Client: The target is the Vibrio phosphorelay protein LuxU: MREWINQSQIDVLAKEIGAENIPLLLNIFVDELNAYQRRLRSEPHANQREYLQEISHALKSSAASFGAERLRGKAIELDRLAHTDLTFDLAYEVEQMLELLGQTHQRYLQLVD

The starting nanobody, numbered sequentially, is: QVQLQESGGGLVQAGGSLRLSCAASGNTSSIRSMGWYRQAPGKEREFVASIISGGRTIYADSVKGRFTISRDNAKNTVYLQMNSLKPEDTAVYYCAVGDAELSVLGPDYDYWGQGTQVTVSS

In silico complex, binder last:
Amino acid sequence: MREWINQSQIDVLAKEIGAENIPLLLNIFVDELNAYQRRLRSEPHANQREYLQEISHALKSSAASFGAERLRGKAIELDRLAHTDLTFDLAYEVEQMLELLGQTHQRYLQLVD
Amino acid sequence: QVQLQESGGGLVQAGGSLRLSCAASGNTSSIRSMGWYRQAPGKEREFVASIISGGRTIYADSVKGRFTISRDNAKNTVYLQMNSLKPEDTAVYYCAVGDAELSVLGPDYDYWGQGTQVTVSS
Repeated sequence: MREWINQSQIDVLAKEIGAENIPLLLNIFVDELNAYQRRLRSEPHANQREYLQEISHALKSSAASFGAERLRGKAIELDRLAHTDLTFDLAYEVEQMLELLGQTHQRYLQLVD
Repeated sequence: QVQLQESGGGLVQAGGSLRLSCAASGNTSSIRSMGWYRQAPGKEREFVASIISGGRTIYADSVKGRFTISRDNAKNTVYLQMNSLKPEDTAVYYCAVGDAELSVLGPDYDYWGQGTQVTVSS
């Protein structure tokens, strides 16, 4: 079972870029998750596929860096599908991503508060 | 889909300066972050500096105050101004770009340049 927060990865990030930079980066990550969740909820149906693909591609990197392993796994899966002609259940995937964004956001918000 | 070309490396005496450039071409509209990494012989590739969307900059402790990262969005080019160079700065410097605001670790970047050698003599 993937972790919600892999603290070891946050420690790796701190060692690589300097611990002094971590509070800024964590706050940006929290804001990013909130913004994605809000926009994905409000995005007109005609645009949902494109936006889901856009954020999945972006989250592949940011979720990895911050150790958001469950969110990372979904982002990788959806980013891979975006580079193929395979169809997927958009309504289901939007709901799954909204759940992951909300749960991840809540946990990282507790971490920075 | 994105091609990166580094330039500006070379041999310089300790205390000197160099300016590295990295020009991006291809599908550049998706680039959200750009950064510099370096790798000395026998060492792992290490983070140097990153500039992310919104113009925020992040520096490794070892270069803070000496190096400045900047970018020219019109030219899709990122720069690394390196001042007060030390022999310890000797490495191949790699440019990297990603489409996420928080691409700060090596695995987070989608595209990498071929590298440019910086050699600082004592």

Consultant: All effects on binding here are predictions, as none of these binders has been made or assayed.

Client: What happens with the binder swaps M34E and R56N?

Consultant: The calculation favors the pair, making this design the incumbent. In CDR2, Asn56 rests against target Ile28 as arginine does, while position 34 in CDR1 makes no lasting contact either way. The contacts leave the gain unexplained.

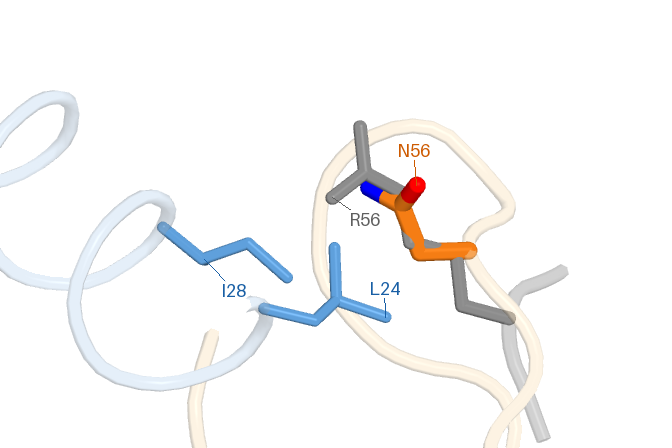
R56N is shown near target Leu24 and Ile28, with the old side chain gray, the new one orange and target residues blue. These views use one predicted model apiece and draw its polar contacts as dashes; the text follows the consensus of the predictions, so the two can differ.

Client: What about V104W in CDR3?

Consultant: It is inferior to the incumbent by the score. Valine touches target Leu13 and Leu25; tryptophan keeps Leu25 but trades Leu13 for Ile17. Other contacts rearrange, with binder Asn56 leaving target Ile28, so the large ring may be hard to accommodate.

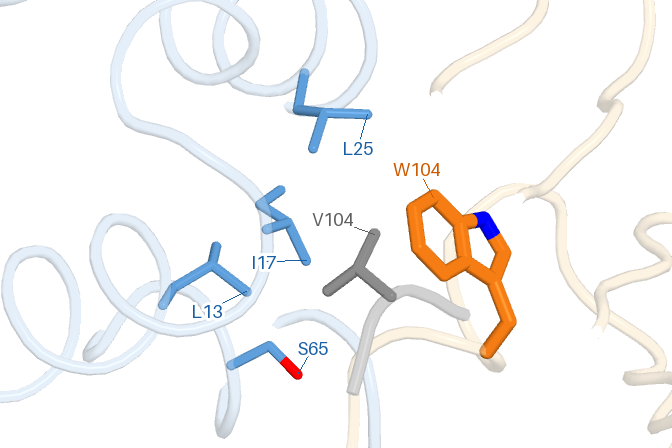
V104W is shown with target Leu13, Ile17 and Leu25.

Client: And D99Q with V104Q?

Consultant: That design is predicted to impair binding greatly. Gln99 preserves the hydrogen bond to target His57, but Gln104 loses target Leu13 and Leu25, and the binder shifts. A polar amide probably suits those leucines poorly, though neither swap is isolated.

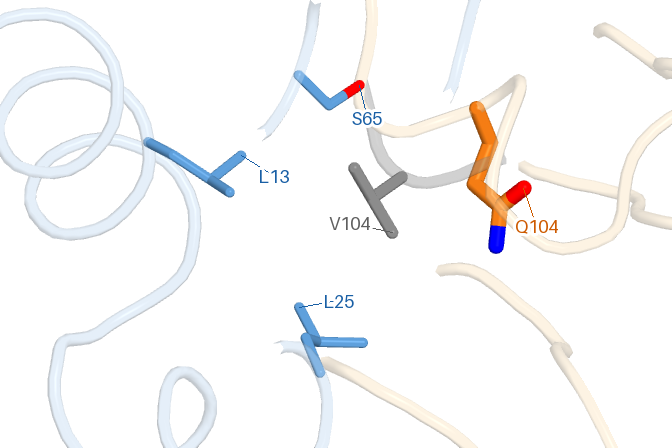
V104Q is shown with target Leu13, Leu25 and Ser65.

Client: How does I58Q in CDR2 fare?

Consultant: The calculation disfavors it. Isoleucine lies against target Asn21 and Leu25, whereas glutamine retains only Asn21. The binder moves, and its Asp99 loses the hydrogen bond to target His57. Nonpolar contact with Leu25 may help seat the nanobody.

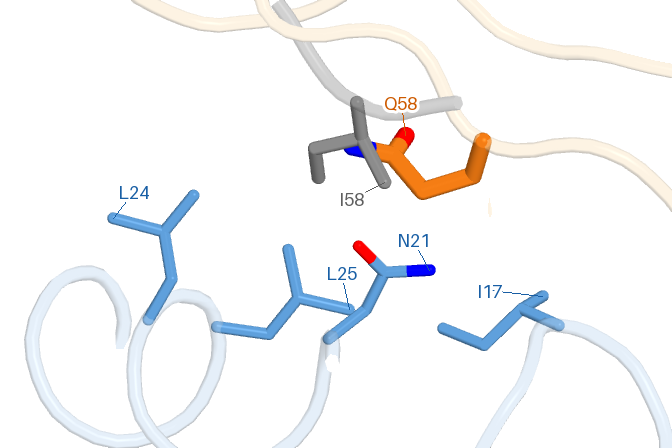
I58Q is shown near target Asn21 and Leu25.

Client: What do V104L and L105E do together?

Consultant: They are far inferior by the score. In the incumbent, Val104 meets target Leu13 and Leu25, and Leu105 meets target Leu13, Glu16 and Ser65. The new design cannot be placed reliably, so its contacts are unknown. Repulsion between binder Glu105 and target Glu16 is one possible cause.

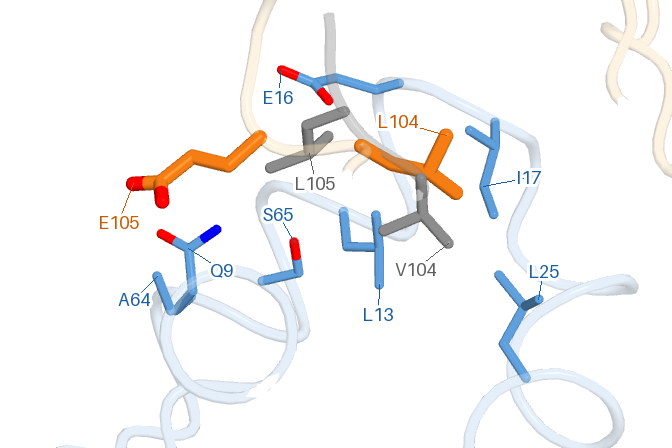
V104L and L105E are shown with target Leu13, Glu16, Leu25 and Ser65.

Client: And Y59N with L105K?

Consultant: This pair is predicted to impair binding. Position 59 still hydrogen-bonds to target Asn21 through its backbone, which needs no particular side chain. Lys105 keeps target Leu13 and Ser65 but loses leucine's contact with Glu16, forming no salt bridge despite their opposite charges.

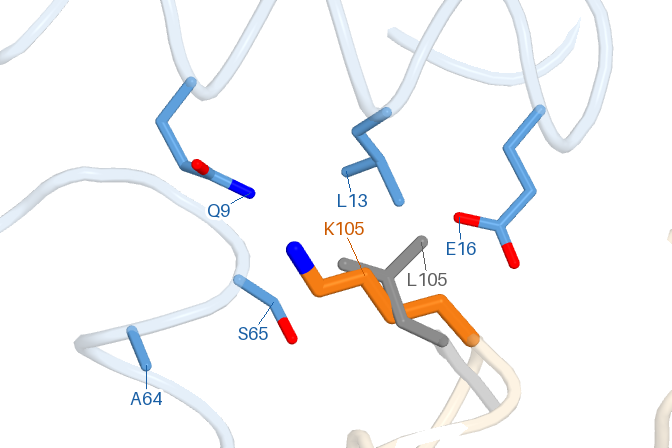
L105K is shown with target Leu13, Glu16 and Ser65.

Client: What comes of V104L, G106E and P107R?

Consultant: The design is superior by the score, and all three swaps carry forward. Leu104 keeps valine's contacts with target Leu13 and Leu25 and adds Ser65 and Phe66, although binder Leu102 loses Phe66. Glu106 has no stable partner, and Arg107 only grazes target Gln9 and Ala64. Leucine's longer nonpolar reach plausibly helps, but its share cannot be separated.

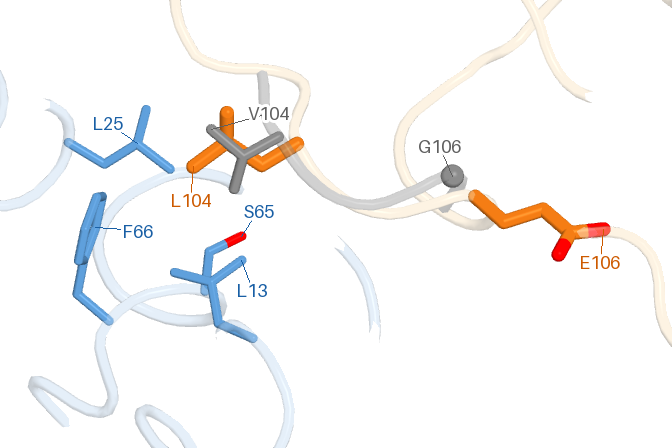
V104L and G106E are shown with target Leu13, Leu25, Ser65 and Phe66.

Client: What about S103T?

Consultant: It is predicted to improve binding and joins the incumbent. Threonine brushes target Ser61, where serine has no persistent contact. Binder Asp108 switches its hydrogen bond from target Ser65 to Ser61, and binder Leu105 leaves target Leu13 and Glu16. The branched side chain may act by adjusting CDR3's shape.

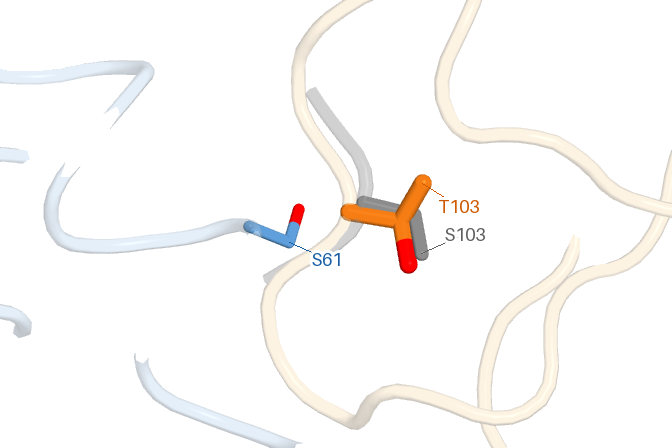
S103T is shown beside target Ser61.

Client: How do S53G and D99F compare?

Consultant: They are disfavored by the calculation. Gly53 gives up a faint contact with target Ile28, and Phe99, whose ring cannot replace aspartate's hydrogen bond, loses target His57. Either loss could matter.

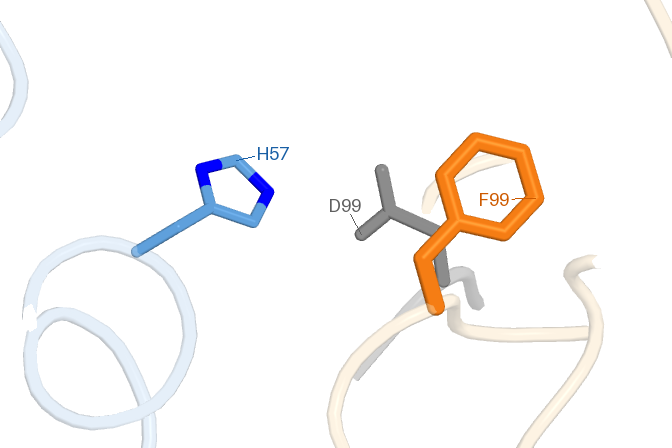
D99F is shown beside target His57.

Client: Suppose R32N comes with the reversions N56R and L104V?

Consultant: The calculation strongly disfavors that design. Position 32 stays off the target, and position 56 touches target Ile28 either way. Val104 holds target Leu13 and Leu25 but loses Ser65 and Phe66, again suggesting that leucine fills this patch better, though the other swaps may contribute.

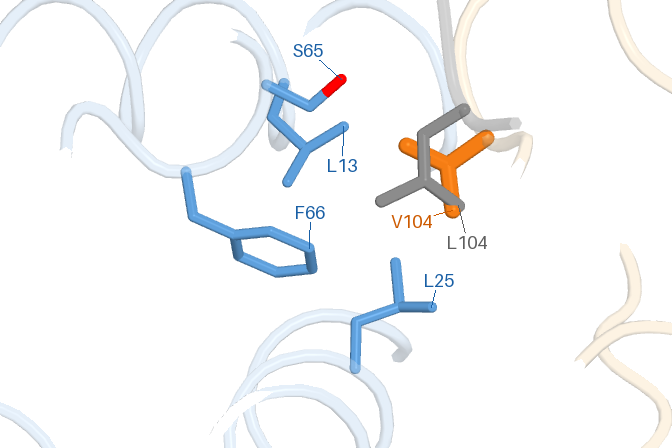
L104V is shown with target Leu13, Leu25, Ser65 and Phe66.

Client: And S53G paired with A100P?

Consultant: By the score, it is inferior. Gly53 again loses its light touch on target Ile28. Pro100 skims target Ala58 as well as the Ser61 that alanine brushes. These small differences explain little; both swaps could alter backbone flexibility.

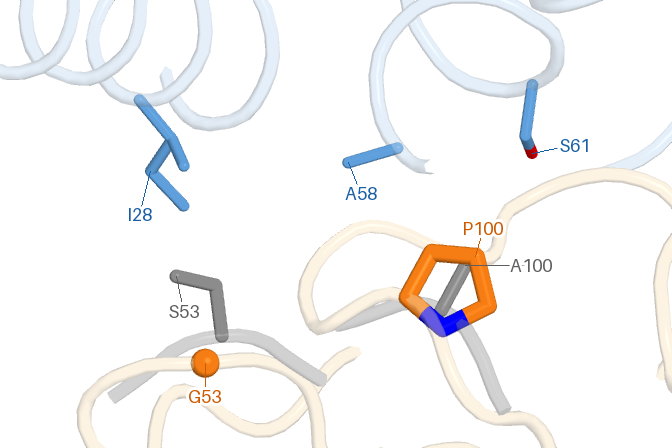
A100P and S53G are shown with target Ile28, Ala58 and Ser61.

Client: What about N56Q, Y59L and L105N?

Consultant: Together they are predicted to impair binding. Gln56 reaches target Leu24 as well as Ile28, and Leu59 retains the backbone bond to target Asn21. Asn105 replaces leucine's packing against target Ser65 with glancing contacts to Gln9 and Ser65, which may be the cost.

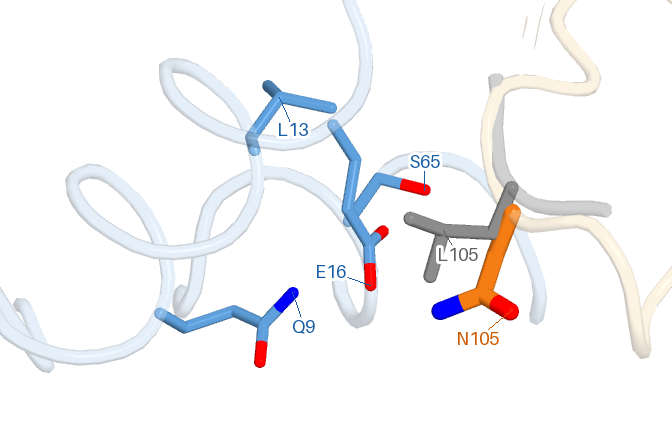
L105N is shown near target Gln9 and Ser65.

Client: What does D108T do alone?

Consultant: It is disfavored by the calculation. Aspartate hydrogen-bonds to target Ser61, while threonine hardly reaches it. Losing that bond is the likely reason.

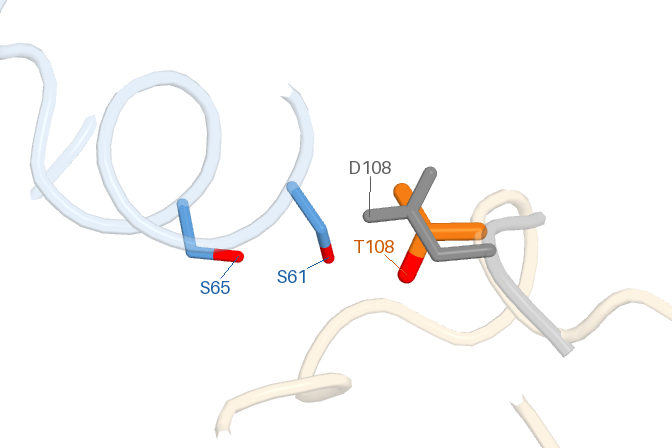
D108T is shown with target Ser61 and Ser65.

Client: And I52A in CDR2?

Consultant: This swap is predicted to impair binding severely. Isoleucine's marginal contacts with target Leu25 and Ile28 disappear, and binder Leu102 loses target Ser62. The effect exceeds what those contacts suggest, so isoleucine's bulk may support the neighboring loops.

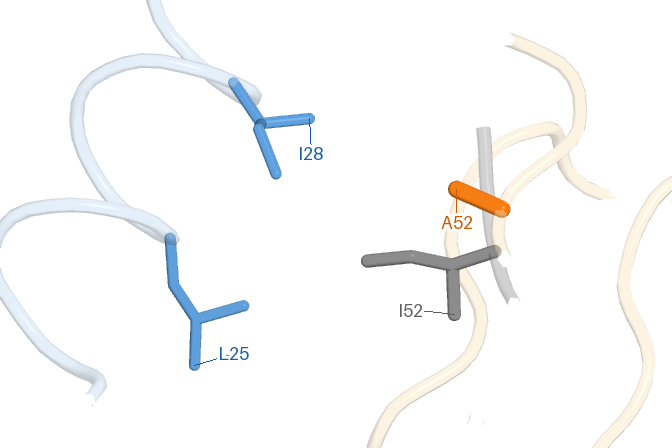
I52A is shown with target Leu25 and Ile28.

Client: How does S53D with I58S turn out?

Consultant: It is far inferior by the score. Asp53 loses serine's slight contact with target Ile28, and Ser58 keeps target Asn21 but not Leu25. That echoes I58Q and suggests position 58 needs a nonpolar side chain, though Asp53 may add to the penalty.

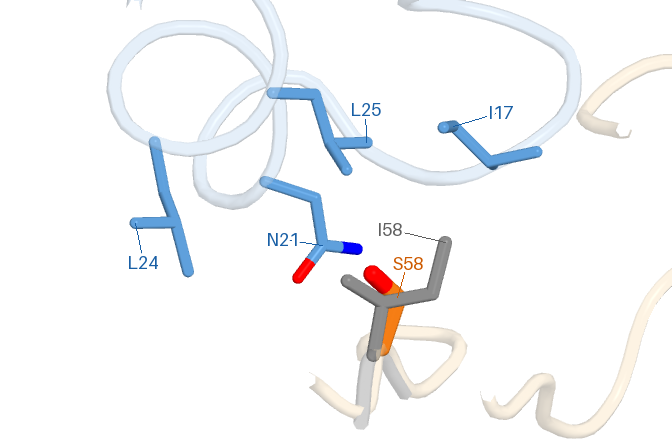
I58S is shown near target Asn21 and Leu25.

Client: What about S29F and A100T?

Consultant: The calculation favors this design, which becomes the incumbent. Where alanine only brushes target Ser61, Thr100 settles against target Ala58. Position 29 in CDR1 has no lasting contact before or after. Binder Ile58 gains target Ile17, and binder Glu106 gains a backbone hydrogen bond to target Glu16, though their like charges draw close. The added packing may help, but neither swap can take sole credit.

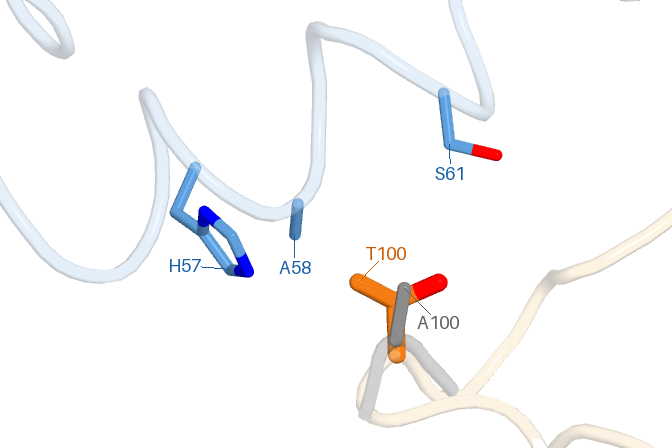
A100T is shown with target His57, Ala58 and Ser61.

Client: And T103R with D108Q?

Consultant: The pair is inferior by the score. Arg103 turns threonine's light contact with target Ser61 into a hydrogen bond. Gln108 bonds to target Ser65 and the backbone of Ser61, where aspartate bonds to Ser61 alone. Binder Leu105 regains target Leu13 and Glu16, but binder Leu102 loses target Phe66. The contacts give no clear explanation, and extra hydrogen bonds evidently guarantee no gain.

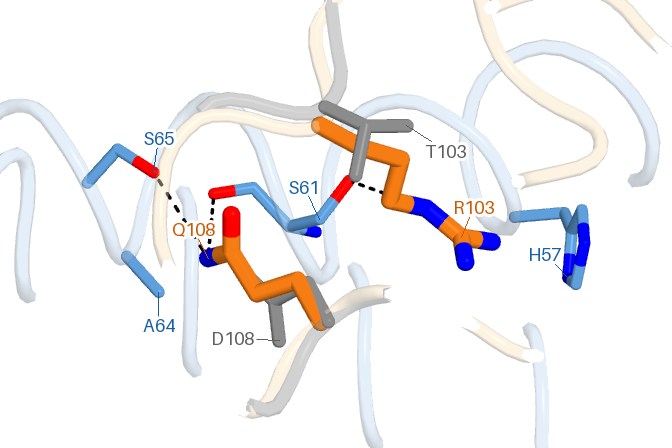
D108Q and T103R are shown near target Ser61 and Ser65.

Client: Which design is best overall?

Consultant: The one carrying S29F, M34E, R56N, A100T, S103T, V104L, G106E and P107R. It is far superior to the start by the score, with a confidently predicted interface: QVQLQESGGGLVQAGGSLRLSCAASGNTFSIRSEGWYRQAPGKEREFVASIISGGNTIYADSVKGRFTISRDNAKNTVYLQMNSLKPEDTAVYYCAVGDTELTLLERDYDYWGQGTQVTVSS

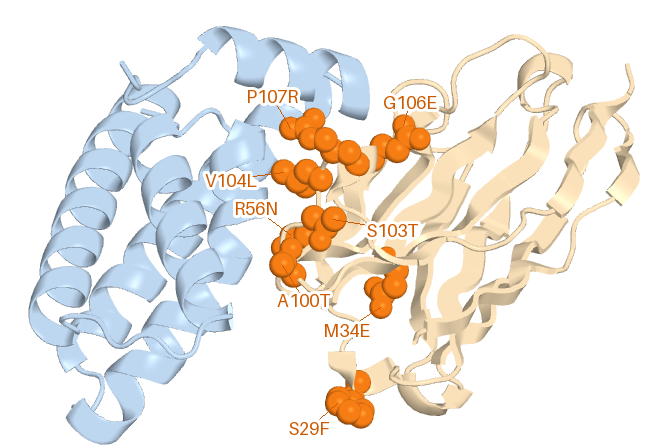
The final complex shows the target in pale blue and the binder in pale orange, with side chains that differ from the start as orange spheres.

Client: So what does LuxU want from a binder?

Consultant: The predictions favor aliphatic side chains against its helices. Binder Leu104 covers target Leu13, Ile17, Leu25, Ser65 and Phe66, while binder Ile58 meets Ile17, Asn21 and Leu25. Binder Leu102, never varied, lies against target Ile28, Phe29, Ser62 and Phe66. Binder Ile52 is worth keeping despite its sparse contacts.

Around that core, favored designs keep hydrogen bonds from binder Asp99 to target His57, Asp108 to target Ser61, and the Tyr59 backbone to target Asn21, plus a salt bridge from framework Lys64 to target Glu20. They also carry threonine at binder position 103 and, less clearly on its own merit, at 100.

The predictions argue against tryptophan at 104, polar residues at 58, alanine at 52 and threonine at 108. On the weaker evidence of combined swaps, they also discourage glutamine at 104, phenylalanine at 99, glycine or aspartate at 53, and charged or polar replacements for binder Leu105.